# Designing a nanobody against a gamma carbonic anhydrase family protein

The target is a gamma carbonic anhydrase family protein: MKDTNKQHMPSIAESAFIAWNAHVCGDAELAEHTSVWFSATVRADIAPIKIGKNSNIQDNAVVHVDENIPCIVGENVTVGHGAILHSCTVKNGSTIGMGAIVLNEAVIEENSMVGAGALVTQGKTFPAGSLILGSPAKAVRSLTDEEIKAMKKNTENYVRHAAEEKERQKNRE

The starting nanobody, numbered sequentially along its chain, is: QVQLQESGGGLVQAGGSLRLSCAASGNTSSILTIGWYRQAPGKEREFVAAINTGGITIYADSVKGRFTISRDNAKNTVYLQMNSLKPEDTAVYYCASGGGSYWGQGTQVTVSS

Predicted structure:
Amino acid sequence: MKDTNKQHMPSIAESAFIAWNAHVCGDAELAEHTSVWFSATVRADIAPIKIGKNSNIQDNAVVHVDENIPCIVGENVTVGHGAILHSCTVKNGSTIGMGAIVLNEAVIEENSMVGAGALVTQGKTFPAGSLILGSPAKAVRSLTDEEIKAMKKNTENYVRHAAEEKERQKNRE
Amino acid sequence: QVQLQESGGGLVQAGGSLRLSCAASGNTSSILTIGWYRQAPGKEREFVAAINTGGITIYADSVKGRFTISRDNAKNTVYLQMNSLKPEDTAVYYCASGGGSYWGQGTQVTVSS
């Protein structure tokens, strides 16, 4: 089925930052204060992608989809450098560590951390507030309140850094 | 092996409502996401709404606030409640499972002015 979302223009909030060499295409919705960093790809060509407020898609990260399986990134989510999200759901306040892979139909519940390089296989889910490690990934413990606050602070920092980089990118003209 | 069967289509006046059903049968343990798509004559098929097993939903902008997708996992059935129907909602409505592997036969919805 080749004609689903390929010709849609993305819906990108005015406050969002899209790096000059990032690729955002198809039926992608990027909410307020989102950012897509250098060489990242958000490709909603055969199913929709949604990225909620304040979330960041860091350098070289990929968000893609299979036919009929949307990818949903919630609010205040960090998707680390080189991570791959493929037709999964990442709920609010979670962090996807650099180089992690989250496959079709997996659900990362609220305020969870997927460790760097972890592989979350198809359909897996874990309790909210989990530290998720390994390949294949497992929930290894609950995150502490301090860890959750640190993740939130990091995401807030990225909102600020994205605004600064957006201004620099405009001035490069 | 999964079979999808739509029902609930028909003729309705503008402003009216219809409820579509998508019943899944066969090896349904592999059905995670069900979506609705529609195709009007001479147009490309377009996304309408989808719901995963956890109840997370997504809607096309053209139907937000008017259509509601829901599922009953015990019955392996997904519903599309269509309210405030407009003539431009006239189409054949299809349900599909994730990966595009299984499609229903479609059900006609016709909205008269």

All structures and effects described here are computed predictions, not measurements.

## CDR1 and CDR3, facing the target's E105 and N68

The first candidate combines S30→E and L32→R in CDR1, and the calculation rates it about level with the parent, the best design so far. In the parent, S30 has no stable contact and L32 rests against the target's E105. Arginine could in principle pair with that glutamate, but the candidate cannot be placed reliably on the target, so there is no evidence here that it does. Neither mutation is kept.

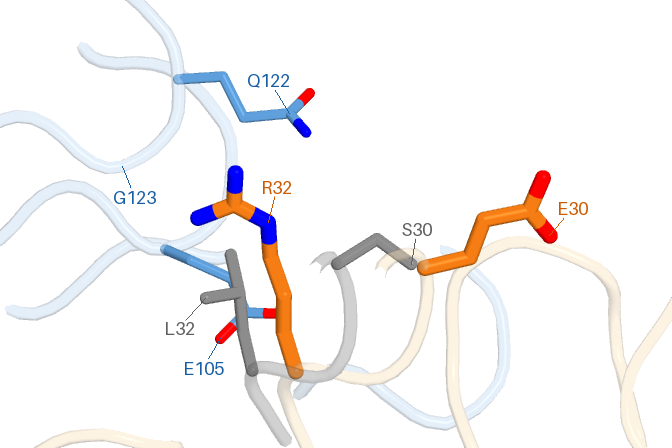
S30→E and L32→R near the target's E105, Q122 and G123, with old side chains in gray, new ones in orange and target residues in blue. Here and below, any dashes link polar atoms that lie close in one sampled model; the text counts only contacts that most of the models share.

S97→T, in CDR3, underperforms in silico. The parent's S97 hydrogen bonds to the target's N68 through a backbone contact. Threonine adds only a methyl group, yet the modelled binding mode is uncertain, and the contacts do not say why. Serine stays.

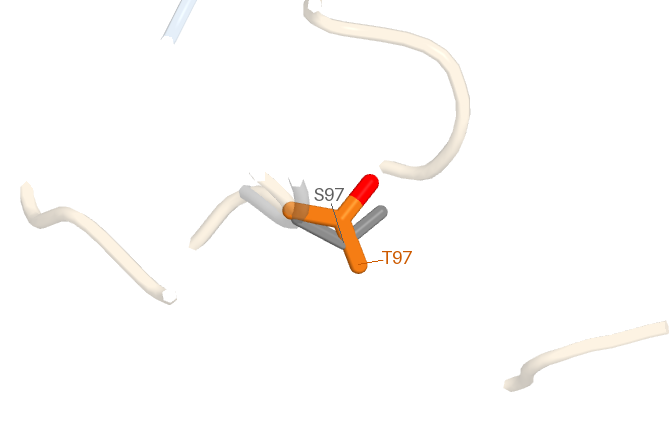
S97→T overlaid on the parent's pose, with no target residue near enough to draw.

Pairing L32→N with G98→W is disfavored by the calculation. Asparagine replaces the leucine lying against the target's E105, while tryptophan replaces a CDR3 glycine that only grazes the target's E67, N68 and I69. No dependable pose emerges. The large ring may not fit there, but the two mutations cannot be judged separately, and both are dropped.

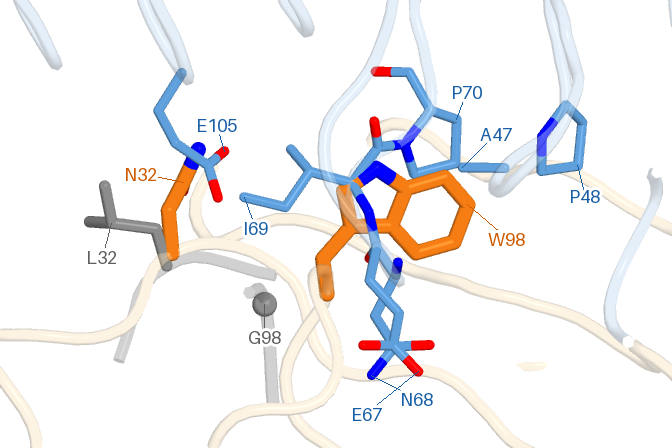
L32→N and G98→W overlaid on the parent's pose, with target residues including E67, N68, I69, P70 and E105.

S97→Q is computed to be unfavorable. Glutamine is longer and more flexible than serine, and with no trustworthy placement it is unclear whether the backbone hydrogen bond to the target's N68 survives. The starting design remains the parent.

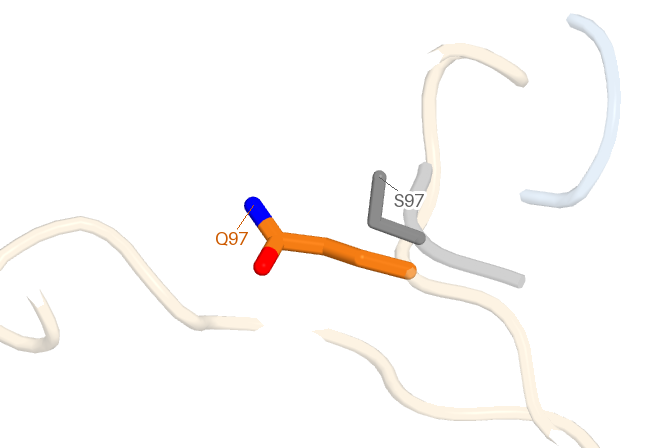
S97→Q, with no target residue close enough to be shown.

## CDR1 and CDR2, along the target's T89, K91 and E105

The next candidate carries L32→H and, in CDR2, I56→D, and it outperforms the parent in silico by a wide margin. Histidine packs against the target's E105 much as leucine did. The clearer change is at binder position 56, where isoleucine lay against the target's T89 and K91 with nothing to offer the lysine's charge. Aspartate keeps the T89 contact and forms a salt bridge with K91, and the binder's N52 gains a hydrogen bond to T89.

The charge pair is a plausible source of the gain, although histidine arrives with it and may contribute. Both mutations go into the new parent.

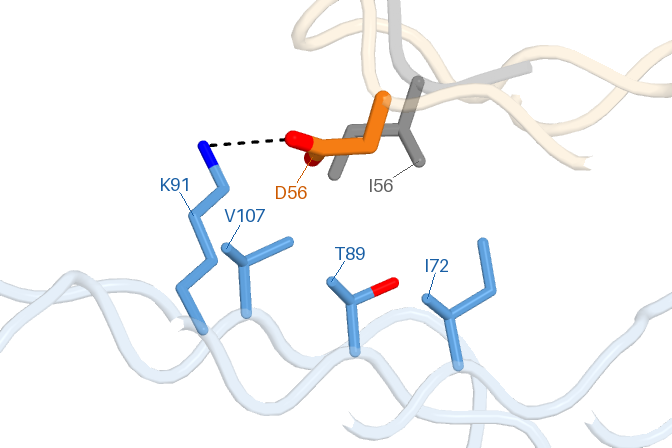
I56→D beside the target's I72, T89, K91 and V107.

H32→R together with S97→T is favored by the calculation, and this candidate becomes the parent. Where histidine only packed against the target's E105, arginine adds a salt bridge to it and reaches the target's G123. A long, positively charged side chain suits that acidic site. T97 keeps the backbone hydrogen bond to the target's N68.

Both residues have appeared before without helping: R32 alongside E30, and T97 alone. Their effect therefore seems to depend on the rest of the binder, perhaps on D56 first settling the pose.

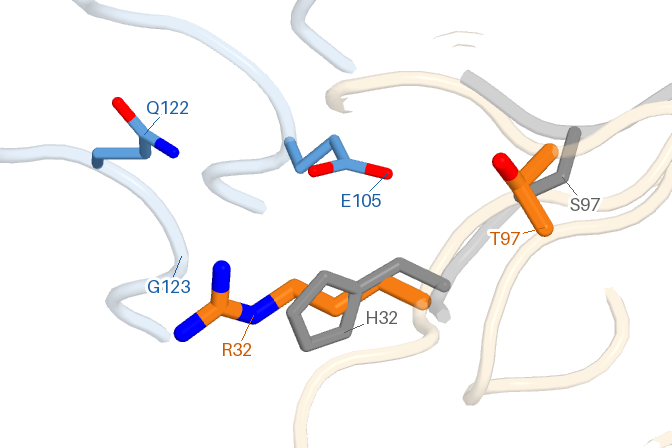
H32→R and S97→T, with the target's E105, Q122 and G123.

R32→K with N52→S is computed to be strongly unfavorable. Lysine keeps the positive charge but lacks the broad guanidinium group that arginine presents to the target's E105. Serine shortens a CDR2 side chain that, in this parent, only brushes the target's T89 and V107. The candidate has no reliable pose, and either mutation could be responsible. R32 and N52 stay.

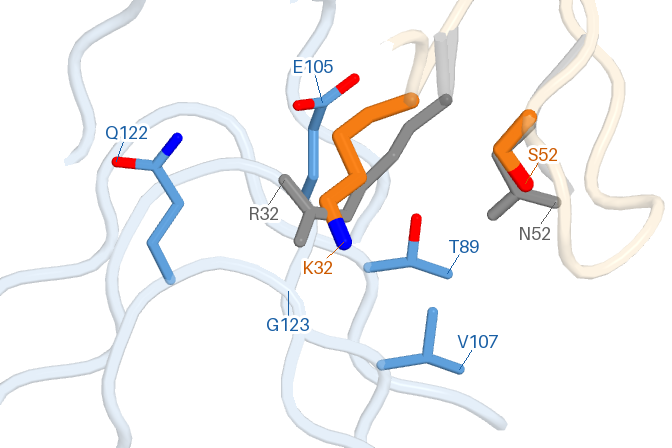
R32→K and N52→S overlaid on the parent's pose, near the target's T89, E105, V107, Q122 and G123.

## CDR3 and the contacts around the target's K91 and E105

G98→D underperforms badly in silico and is discarded. The parent's glycine makes only glancing contact with the target's E67, N68 and I69, and with aspartate there the binding mode becomes uncertain. Repulsion from E67 is conceivable. More generally, any side chain may crowd this spot or restrict a backbone shape that glycine allows.

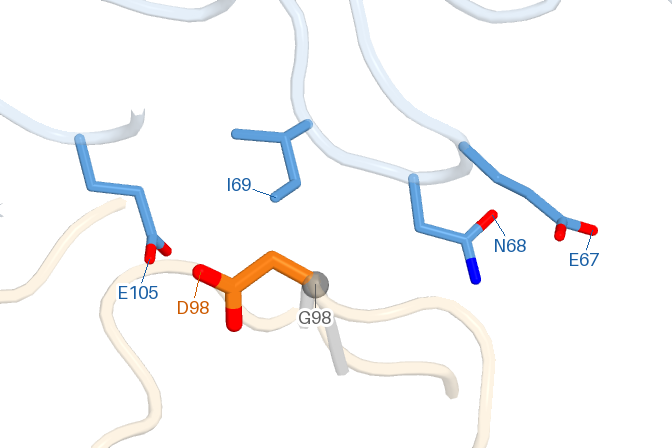
G98→D overlaid on the parent's pose, beside the target's E67, N68, I69 and E105.

The calculation disfavors D56→E. Glutamate still packs against the target's T89 and still forms the salt bridge with K91, even adding packing against that lysine. Elsewhere, however, the binder's R32 loses its salt bridge to the target's E105. The extra methylene may shift the nanobody enough that one charge pair is satisfied at the expense of the other. The parent keeps aspartate.

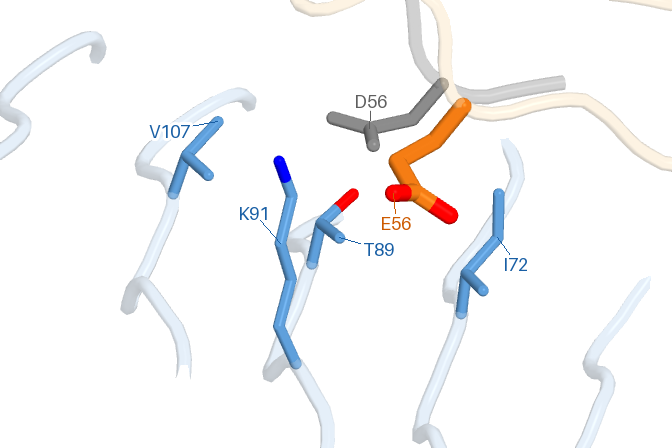
D56→E with the target's I72, T89, K91 and V107.

A candidate with R32→L and G98→F is heavily disfavored by the calculation. Returning to leucine removes the charge that paired with the target's E105, and phenylalanine puts a ring where glycine sat next to the target's E67 to I69 stretch. Both are plausible liabilities, but no credible pose is available to tell them apart. Neither is carried forward.

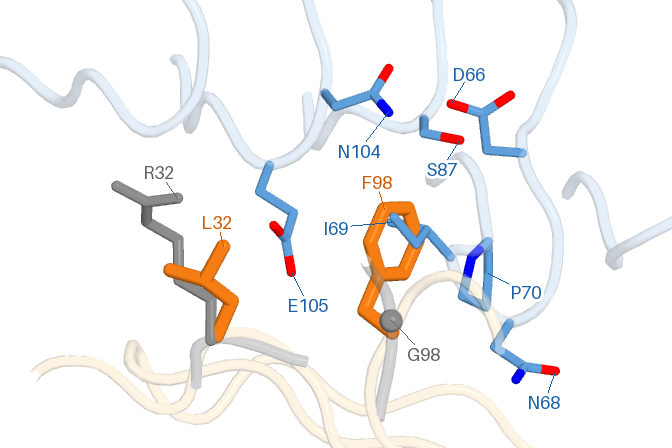
R32→L and G98→F overlaid on the parent's pose, among target residues including N68, I69, P70 and E105.

N52→S combined with T97→P falls far behind the parent in silico and is set aside. Serine again shortens the side chain near the target's T89. Proline has no amide hydrogen and constrains the chain, which could disturb the backbone hydrogen bond between binder position 97 and the target's N68. The placement is too uncertain to confirm this, and N52→S is present in both this decline and the one with K32.

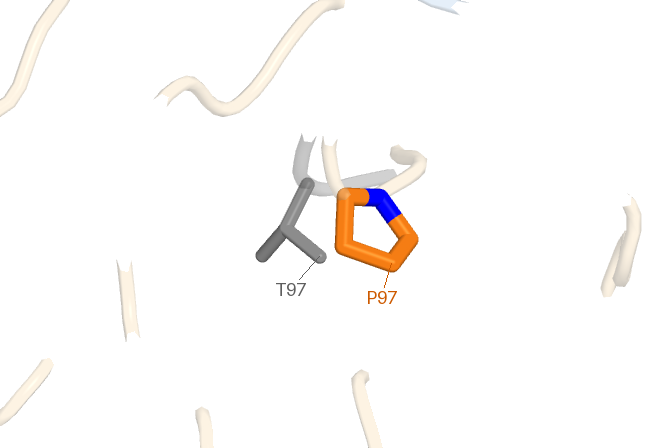
T97→P, with no target residue within drawing distance.

## The CDR2 tip and the CDR3 loop

G54→S, in CDR2, is computed to be favorable and joins the parent. Glycine had no consistent contact, whereas serine lightly touches the target's K91, V107 and E109. A small hydroxyl side chain is compatible with this partly charged patch and may steady the turn leading to the binder's D56. Such faint contacts do not fully explain the gain, though.

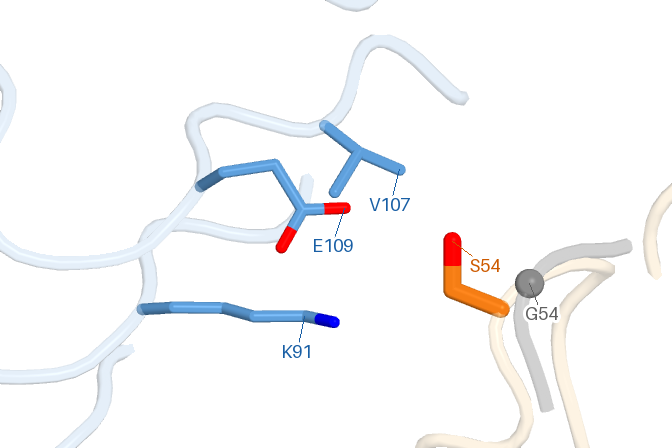
G54→S near the target's K91, V107 and E109.

A96→V plus G100→Y underperforms the parent by a large margin in silico. Valine packs against the target's N68, which alanine only grazed. Tyrosine finds no lasting contact, although the glycine it replaces lightly touched the target's E67 and N68. The binder's S101 gains a hydrogen bond to N68, but T97 loses its backbone hydrogen bond to that residue and the framework's W103 loses its packing against it.

The added bulk appears to rearrange CDR3 around N68, with the new contacts failing to make up for the old. Both mutations are dropped.

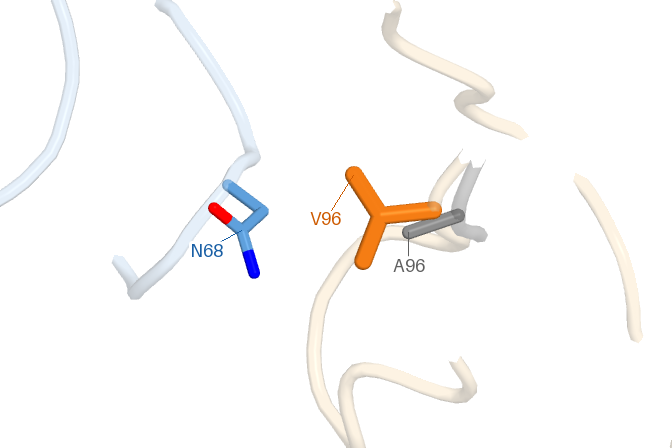
A96→V next to the target's N68.

G98→N is strongly disfavored by the calculation, so glycine stays. The light contacts with the target's E67, N68 and I69 give way to an unresolved binding mode. Asparagine is close to aspartate in size but neutral, so repulsion alone cannot explain the trouble at binder position 98. A need for glycine's small size or flexibility fits all the replacements tried.

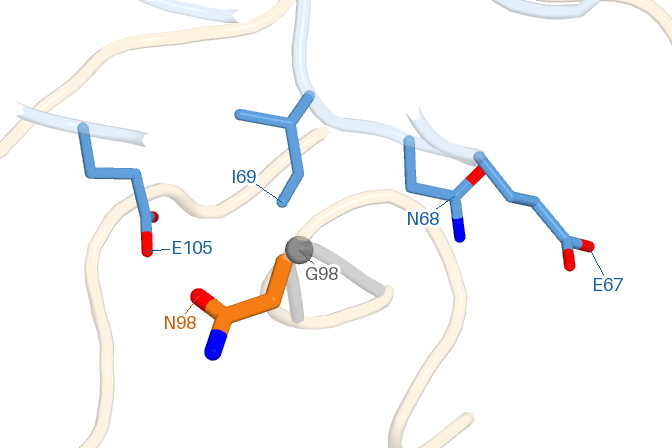
G98→N overlaid on the parent's pose, with the target's E67, N68, I69 and E105.

S54→D with G100→F is computed to be highly unfavorable, and neither is kept. Aspartate brings a negative charge near the target's K91 but also near its E109. Phenylalanine, like tyrosine before it, replaces the small CDR3 residue beside the target's E67 and N68 with a ring. Without a dependable pose, the decline cannot be assigned to either mutation.

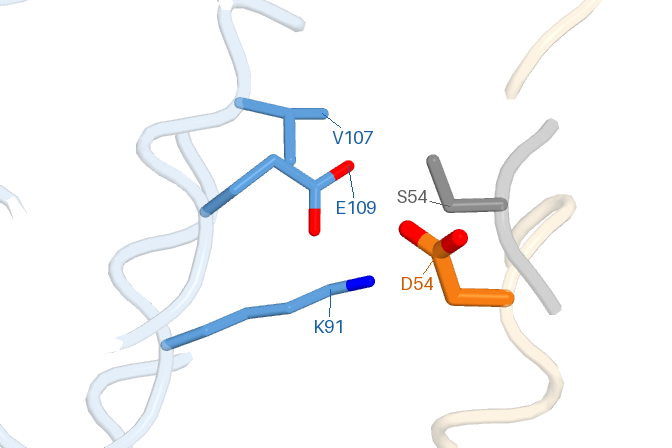
S54→D near the target's K91, V107 and E109.

## What this target wants from a binder

The best design overall carries L32→R, G54→S, I56→D and S97→T. It far outperforms the starting nanobody in silico, and its interface is predicted with confidence.

Its sequence is: QVQLQESGGGLVQAGGSLRLSCAASGNTSSIRTIGWYRQAPGKEREFVAAINTSGDTIYADSVKGRFTISRDNAKNTVYLQMNSLKPEDTAVYYCATGGGSYWGQGTQVTVSS

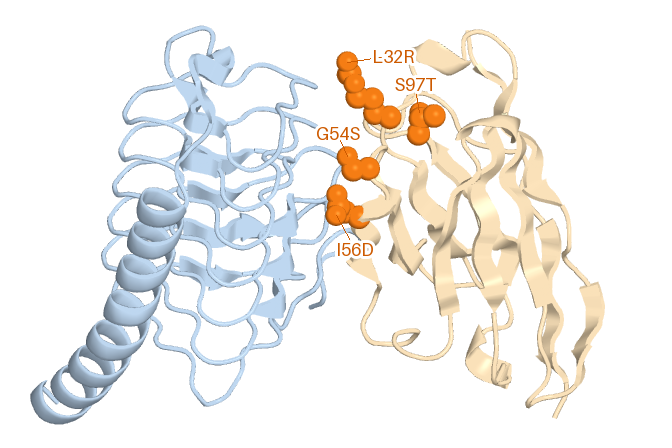
The whole final complex, with the target in pale blue, the binder in pale orange and side chains that differ from the start as orange spheres.

The predictions favor complementary charges at two target loop residues. The target's E105 pairs with the binder's R32 and also hydrogen bonds with its T33. The target's K91 pairs with the binder's D56, where the shorter acid is preferred over glutamate. Nearby, the binder's N52 hydrogen bonds to the target's T89, and serine is preferred over glycine at binder position 54.

The target's N68 is the other focal point. It hydrogen bonds with the binder's Y37 and T97 and packs against Y37 and W103, while the binder's G99 makes a backbone-to-backbone hydrogen bond with the target's E67. The calculation favors a compact CDR3 here, most clearly glycine at position 98. Aromatics at binder position 100 and serine at 52 also look best avoided, although they were only tested alongside other mutations.

The remaining modelled support comes from binder residues that were never varied. F47, A50 and I58 provide nonpolar packing around the target's P48 and P70, with I58 also reaching its K50 and I72. The binder's E44 rests against the target's T4, and its K64 forms a salt bridge with the target's E29, despite the like charge of the binder's D61 nearby. Overall, the predictions favor keeping this base, matching both charged sites at the right reach, and leaving bulk out of CDR3.